# Substitutions in a minibinder against a DUF6915 domain-containing protein

A tyrosine on a helix of the target, a DUF6915 domain-containing protein, offered its broad aromatic ring to the isoleucines and proline of a 78-residue minibinder. Every structure and effect described here was computed, and none was confirmed by experiment.

Target sequence: MAQSWKHAEASARHFGGVPEDYIAIHEWIDQFKNVVGDVTHRQYLHHSSGPWMAQEVFGRTIRNSAGKQIVVRDIAENHITEDLGWIPSPADWSACLTCKVWMGGKRNKFIGREELLKSSLPHPNKSRKEVE

Starting binder sequence: SLPERISELIIIFPQLFTLFNMDKSEENIFKLFFKAFIKTDGDEDKAFEKLEKDYGVKPDSVERFRTLFRIAEAFLNQ

In silico complex, binder last:
């Protein structure tokens, strides 16, 4: 598993400049590592929408110390590919992860789409449990 | 702070997929909301307005997204 600095070194090798040009972006992509404490922290930003979000935060491009404009999406996609070998979609993550009681503390309970819809959709002429 | 609020917004994103099996259209609305949220300095109400007024998201789609977003937010907060 690469640390954020190792990703920054790889960016410098690939795009030029120095690792310091890239470290803030790579630390941002890995920001949930200290909250979750295992590799599942990657579900939050290591997906196909994560690089787009990085561009909204850091801008479309950055200028490295060598004077080159580097597309932020490309930096972020390299990070994900270096970690996972491919760029999963958010749906790919959802299909691989299931809610377990221990994952959520106060949110240990899995609430399915059907249960949430029942609580949100009162039916005046029938029980509000299900739409039926 | 805005950076912390952005992080909280990012946590909601995968929960929307886990809880609601979002399609591509709903994913794109979230991405526009993420942009709007940053542009409005973390003001959710203004970000929802921006979806319709500035990004052309249809009112029914904004209201559906708002409903899903509020449920996911409530789930994460209790």
């Amino acid at each position: 598993m690469a640390q954020s600095w190792k990703h920054a070194e790889a960016s410098a090798r690939h795009f030029g400049g120095v690792p310091e040009d890239y470290i803030a972006i790579h630390e941002w992509i890995d920001q949930f590592k200290n909250v979750v404490g295992d590799v599942t922290h990657r579900q939050y930003l290591h997906h196909s929408s994560g690089p787009w979000m990085a561009q909204e935060v850091f801008g479309r491009t950055i200028r490295n110390s060598a004077g080159k404009q580097i597309v932020v999406r490309d930096i972020a996609e390299n990070h994900i590919t270096e970690d996972l070998g491919w760029i999963p979609s958010p749906a790919d993550w959802s299909a691989c992860l299931t809610c377990k009681v221990w994952m959520g503390g106060k949110r240990n309970k899995f609430i399915g789409r059907e249960e949430l819809l029942k609580s949100s959709l009162p039916h005046p002429n029938k029980s509000r449990k299900e739409v039926e | 702070s805005l950076p912390e609020r952005i992080s909280e917004l990012i946590i909601i994103f995968p929960q929307l997929f886990t809880l609601f099996n979002m399609d591509k259209s709903e994913e794109n609305i979230f991405k526009l909301f993420f942009k709007a949220f940053i542009k409005t300095d973390g003001d959710e109400d203004k970000a929802f307005e921006k979806l319709e007024k500035d990004y052309g998201v249809k009112p029914d789609s904004v209201e559906r997204f708002r409903t899903l977003f509020r449920i996911a937010e409530a789930f994460l907060n209790q």

That tyrosine, Y44, lay against binder helix 1, while binder helix 2 covered target residues from S49 to V57. Each design was made from, and compared with, the best sequence so far, called the parent sequence.

## Design 1: K31→L

Binder K31, in helix 2, rested against target S49 and W52. Variant K31→L showed a predicted gain in affinity and became the parent sequence.

The leucine kept both neighbors and added target M53, while the binder shifted and its F34 left target W52. A nonpolar side chain probably suited this methionine and tryptophan surface better than a charged one.

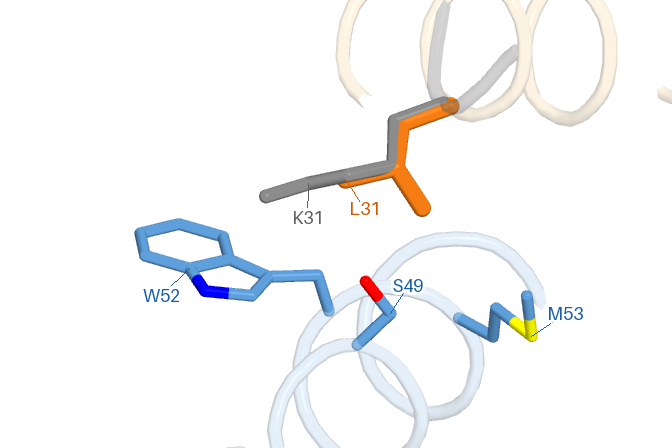
K31→L, with the old side chain in gray, the new one in orange, and target S49, W52 and M53 in blue. These views use one predicted model apiece and draw its polar contacts as dashes; the text counts only contacts that most of the models share.

## Design 2: F34→L

Binder F34, a turn farther along helix 2, lay across target M53, E56 and V57. Predicted binding after F34→L was worse than that of the parent sequence, so F34 stayed.

The leucine fell short of target V57, and in the altered pose binder L31 lost target S49. Spanning this patch apparently required the reach of the ring.

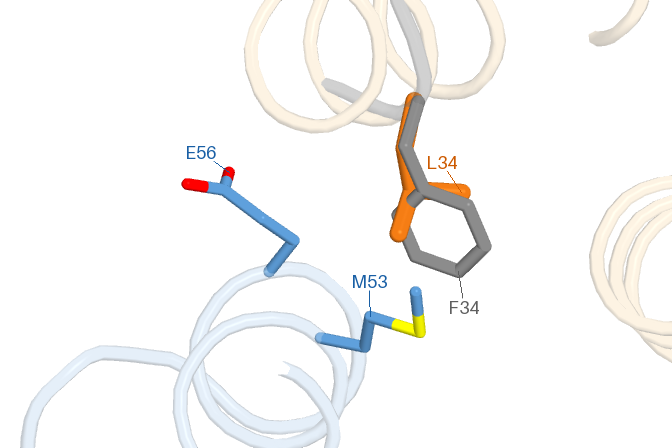
F34→L beside target M53 and E56, with the old binder laid onto the new pose.

## Design 3: F13→Y and D60→E

Binder F13, in helix 1, sat among target H47, S49, M53 and P90, whereas D60 in binder helix 4 had no lasting target contact. The pair was estimated to boost binding, and both substitutions were carried forward.

Y13 preserved the packing and added a hydrogen bond to target S49; E60 stayed off the interface. As the binder moved, its F17 gained target A91 and its E27 lost target S49 and P90. The new hydrogen bond offered one explanation, but this design did not isolate it.

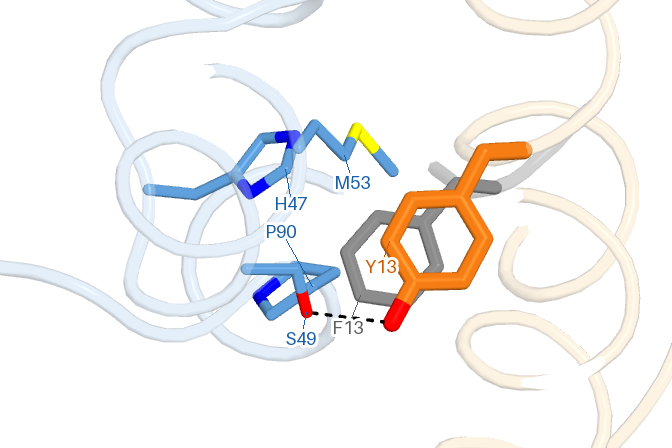
F13→Y among target H47, S49, M53 and P90.

## Design 4: P3→L

Binder P3, near the start of helix 1, had no regular partner on the target. With P3→L, the modelled association seemed to deteriorate, and the proline was kept.

The leucine found no partner either. The pose changed, but the contacts did not explain the loss.

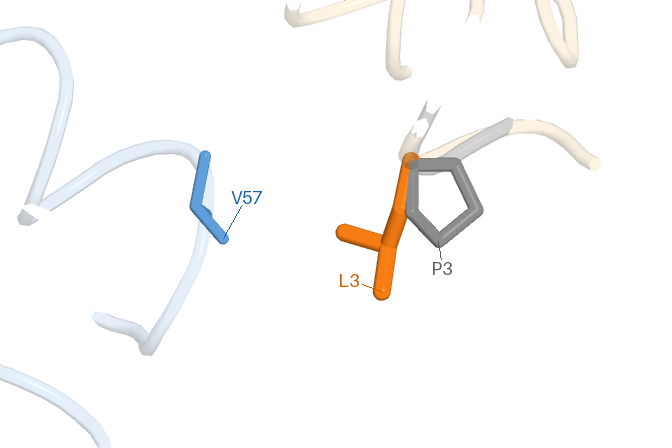
P3→L and target V57, with the old binder superimposed on the new pose.

## Design 5: E4→R, N28→R, F34→L and F75→K

Of these binder residues, only F34 consistently met the target, at M53, E56 and V57. The variant showed a computed loss in affinity and was set aside.

In the shifted binder, R4 in helix 1 grazed target L117, while R28 in helix 2 and K75 in helix 4 remained unengaged. L34 again missed target V57, a likely contributor given its effect alone.

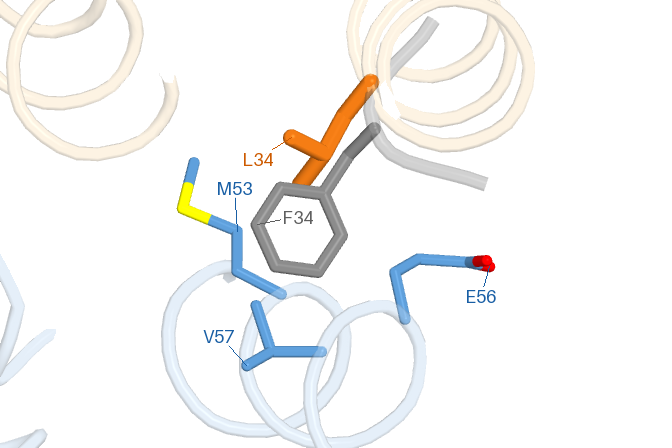
F34→L with target M53, E56 and V57.

## Design 6: I11→M, P14→M, T18→I and R64→Y

In binder helix 1, I11 touched target F32 and Y44, P14 touched Y44, and T18 lay against target F110 and R113, hydrogen bonding to the latter. Binder R64, in helix 4, made no persistent contact. Predicted binding after these substitutions was better than that of the parent sequence, and all four were retained.

M11 kept the same neighbors, but M14 extended across target Q43, Y44, P90, W93 and S94. I18 traded the threonine's partners for target S94, and Y64 hydrogen bonded to target R113 and leaned on L117. In the new pose, binder L19 met target L116, and binder F20 engaged R113 through packing and a backbone hydrogen bond.

A long, flexible methionine plausibly filled space that proline could not, and removing proline may have eased the helix. No substitution could be credited from this design alone.

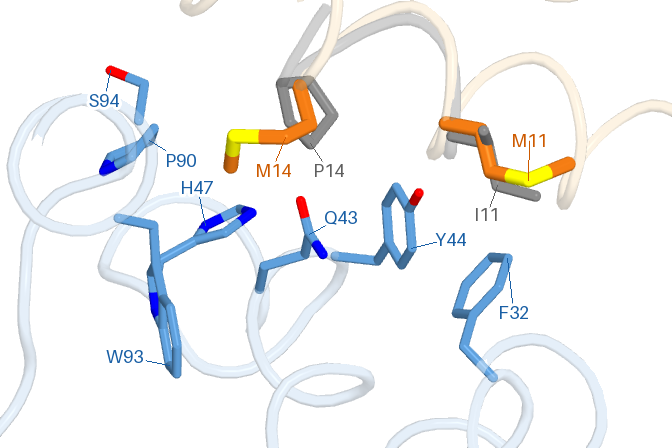
P14→M and I11→M with target F32, Q43, Y44, H47, P90, W93 and S94, the old binder overlaid on the new pose.

## Design 7: F20→Y

Binder F20, at the end of helix 1, pressed against target R113 and L116 and had a backbone hydrogen bond with R113. F20→Y was estimated to diminish binding and was dropped.

The tyrosine retained only L116, which binder L19 and F75 both lost as the pose moved. The added hydroxyl may have been hard to accommodate where the ring had been sitting.

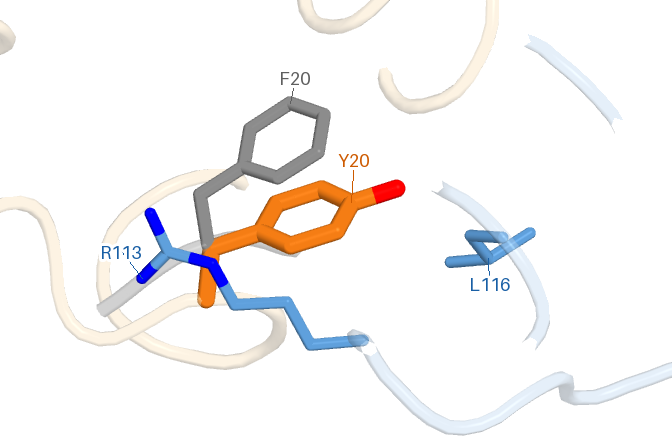
F20→Y beside target R113 and L116.

## Design 8: F17→S, E26→R, K35→R and A74→L

F17 in binder helix 1 covered target P90 and A91. In binder helix 2, E26 formed a salt bridge with target R113 and K35 touched target E56; A74 in helix 4 had no stable partner. With these substitutions, the computed association appeared to weaken, and the parent sequence stood.

S17 hydrogen bonded to target S94 and the P90 backbone, R35 formed a salt bridge with E56, and binder L31 gained target W52. However, R26 and L74 held no contact, and the displaced binder lost the links from its F20, Y64 and I71 to target L116, R113 and S120, respectively. The new polar bonds probably could not repay the loss of the ring and the original salt bridge.

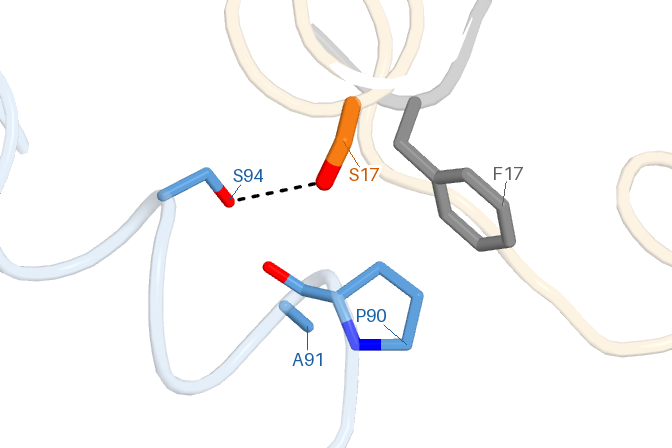
F17→S with target P90, A91 and S94.

## Design 9: R70→H and F75→E

In binder helix 4, R70 brushed target P122 and P124, and F75 rested on target L116. The variant showed essentially no change in predicted affinity and was not adopted.

Neither new residue kept hold of the target. The binder also shifted, separating its I18, F20 and I71 from target S94, L116 and S120, respectively. These contacts apparently contributed little.

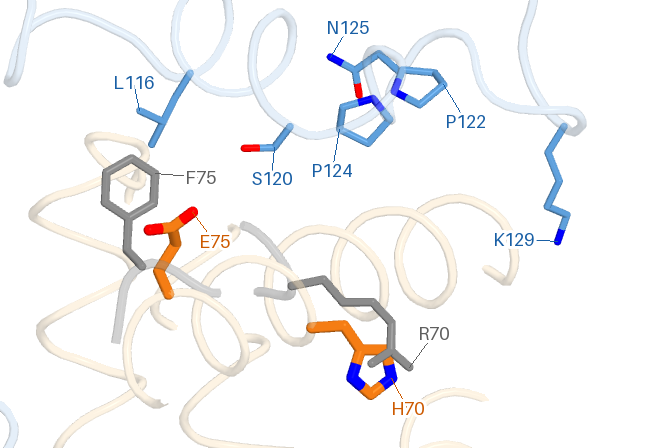
F75→E and R70→H with target L116, S120, P122, P124, N125 and K129.

## Design 10: F17→L, F20→L, N21→W and E26→W

Binder F17 lay on target P90 and A91, F20 on target R113 and L116, and E26 paired with R113. The binder's loop residue N21 skimmed A91 and R113. Predicted binding after these substitutions was far worse than that of the parent sequence, which was kept.

W21 settled against R113, but L17 held only P90, L20 scarcely reached its partners, and W26 had none. In the changed pose, binder M14 lost target P90 and S94, and Y64 lost its hydrogen bond. Weakening several neighboring interactions together probably explained the size of the loss.

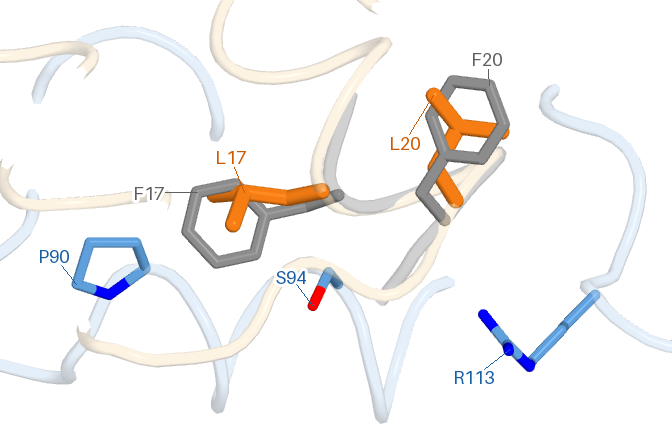
F20→L and F17→L with target P90, S94 and R113, the old binder laid onto the new pose.

## Design 11: F17→Q and E26→D

Binder F17 again began on target P90 and A91, and binder E26 on target R113. The pair was estimated to reduce binding and was discarded.

Q17 touched only P90, and D26, although still negative, made no salt bridge, perhaps because it was a methylene shorter. Binder I18, E27 and I71 also lost contacts. Because positions 17 and 26 changed together, their effects could not be separated.

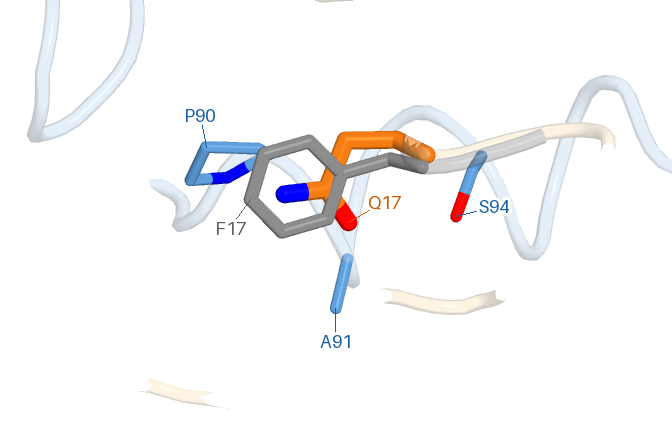
F17→Q near target P90, A91 and S94.

## Design 12: F34→L

In the current parent sequence, binder F34 still spanned target M53, E56 and V57. With F34→L, the modelled association seemed to deteriorate, so phenylalanine remained.

Contact with V57 disappeared once more, along with binder E27's hydrogen bond to target S49 and binder F75's contact with target L116. The same result in a different background strengthened the inference that leucine was too small here.

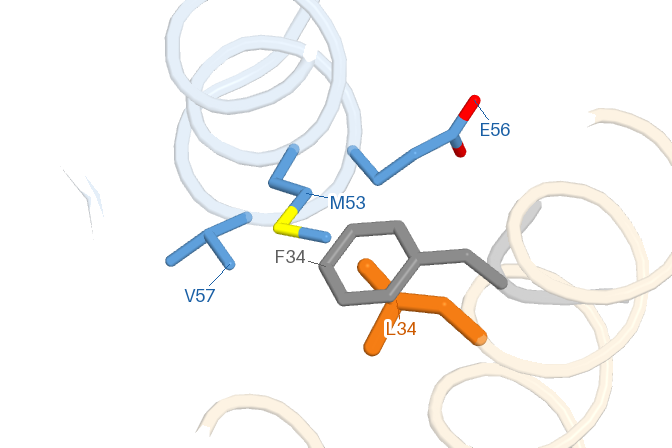
F34→L alongside target M53, E56 and V57.

## Design 13: E27→Y, T67→F, F75→L and Q78→W

E27 in binder helix 2 hydrogen bonded to target S49. In binder helix 4, T67 grazed target L117 and F75 touched target L116, while the terminal Q78 had no fixed partner. The variant showed a large predicted loss in affinity and was rejected.

F67 reached target P122, but Y27, L75 and W78 made no lasting contact. The binder moved, its F17 left target A91, and both E26 and Y64 lost their bonds to target R113. Disruption around that arginine may have mattered more than removal of F75, which design 9 had tolerated.

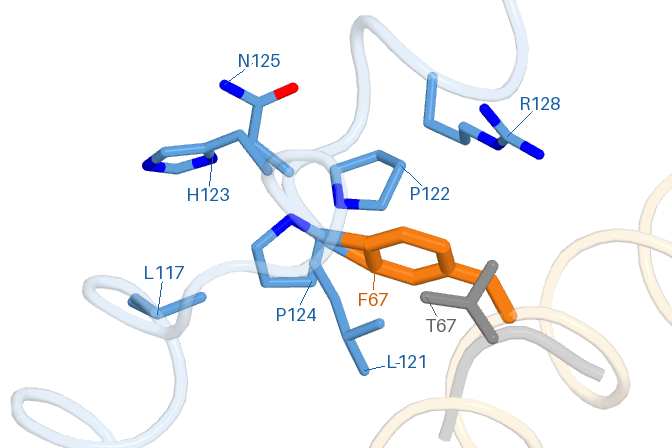
T67→F with target L117, L121, P122, H123, P124, N125 and R128.

## Design 14: M14→E

Binder M14 stretched from helix 1 across target Q43, Y44, P90, W93 and S94. Computed binding after M14→E was worse than that of the parent sequence, and methionine was retained.

Glutamate kept only Q43 and Y44, and binder I18 lost S94. A carboxylate is costly to bury and probably suited the proline and tryptophan surface poorly.

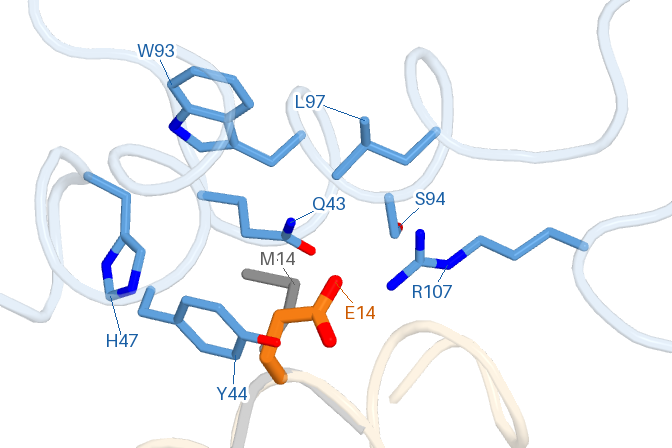
M14→E among target Q43, Y44, H47, W93, S94, L97 and R107.

## Design 15: L19→A

Binder L19, late in helix 1, leaned on target L116. L19→A was estimated to diminish binding and was not kept.

Alanine only brushed target R113 and L116. As the binder shifted, its L31 gained target W52, but Y64 lost its hydrogen bond to R113. The bulk of leucine may have helped seat this part of the interface.

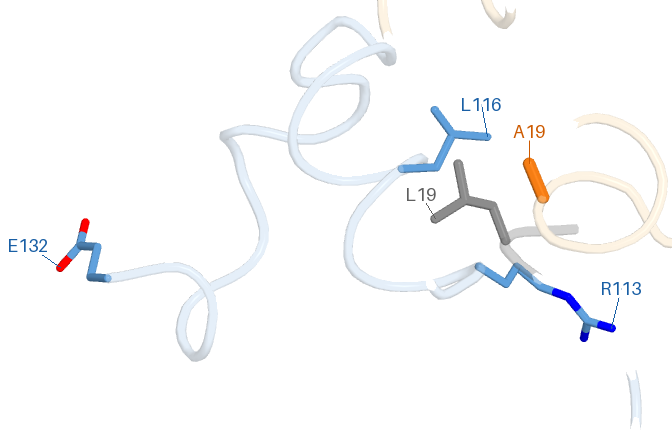
L19→A with target R113, L116 and E132.

## Design 16: Y13→F

Binder Y13 nestled among target H47, S49, M53 and P90 and hydrogen bonded to S49. With Y13→F, the predicted association seemed to hold, and the parent sequence was left unchanged.

Phenylalanine kept the packing without the hydrogen bond, and binder L31 regained S49. The hydroxyl therefore appeared dispensable in this background, casting doubt on it as the source of the gain in design 3.

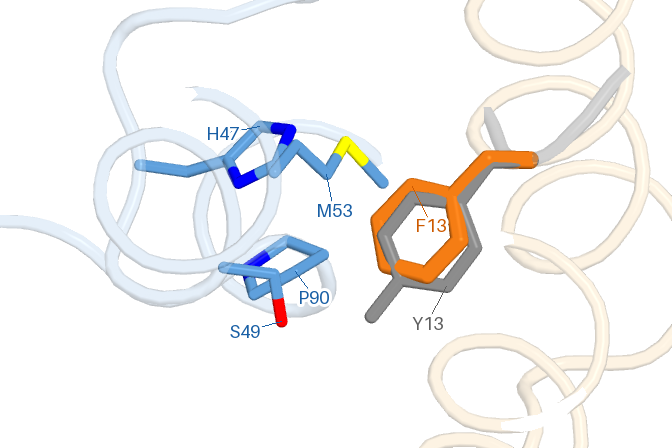
Y13→F among target H47, S49, M53 and P90.

## I11→M, F13→Y, P14→M, T18→I, K31→L, D60→E and R64→Y together

Design 6, carrying these accumulated substitutions, was the best overall. Its interface was modelled with confidence, and its predicted binding was far better than that of the starting binder.

Final binder sequence: SLPERISELIMIYMQLFILFNMDKSEENIFLLFFKAFIKTDGDEDKAFEKLEKDYGVKPESVEYFRTLFRIAEAFLNQ

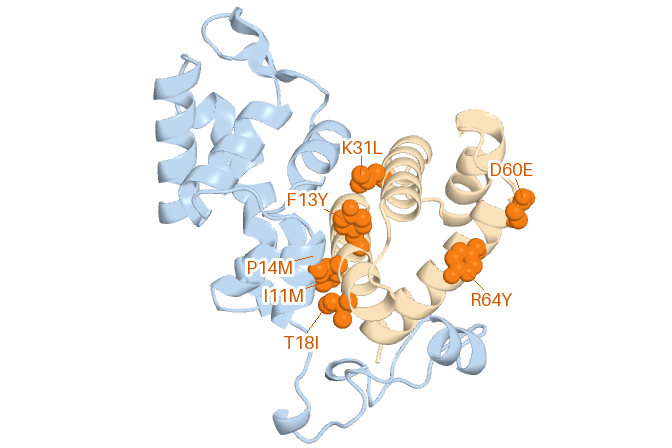
The whole final complex, with the target in pale blue, the binder in pale orange, and side chains that differ from the start as orange spheres.

The predictions favored a broad, mostly nonpolar binder face. In helix 1, this meant methionine at 14, reaching from target Y44 to W93, and leucine at 19 and phenylalanine at 20 near target L116. Either phenylalanine or tyrosine served at 13. In helix 2, they favored leucine at 31 against target M53 and a phenylalanine at 34 that reached target V57. Binder S7, I10 and I38 also lined the interface but were never varied.

Less certainly, because the substitutions came in groups, the predictions favored a ring at binder position 17 over target P90 and A91, with glutamate at 26 and tyrosine at 64 holding target R113. They disfavored charge at binder positions 14 and 31, smaller side chains at 19 and 34, an added hydroxyl at 20, and combinations that pulled the binder's polar groups away from target R113.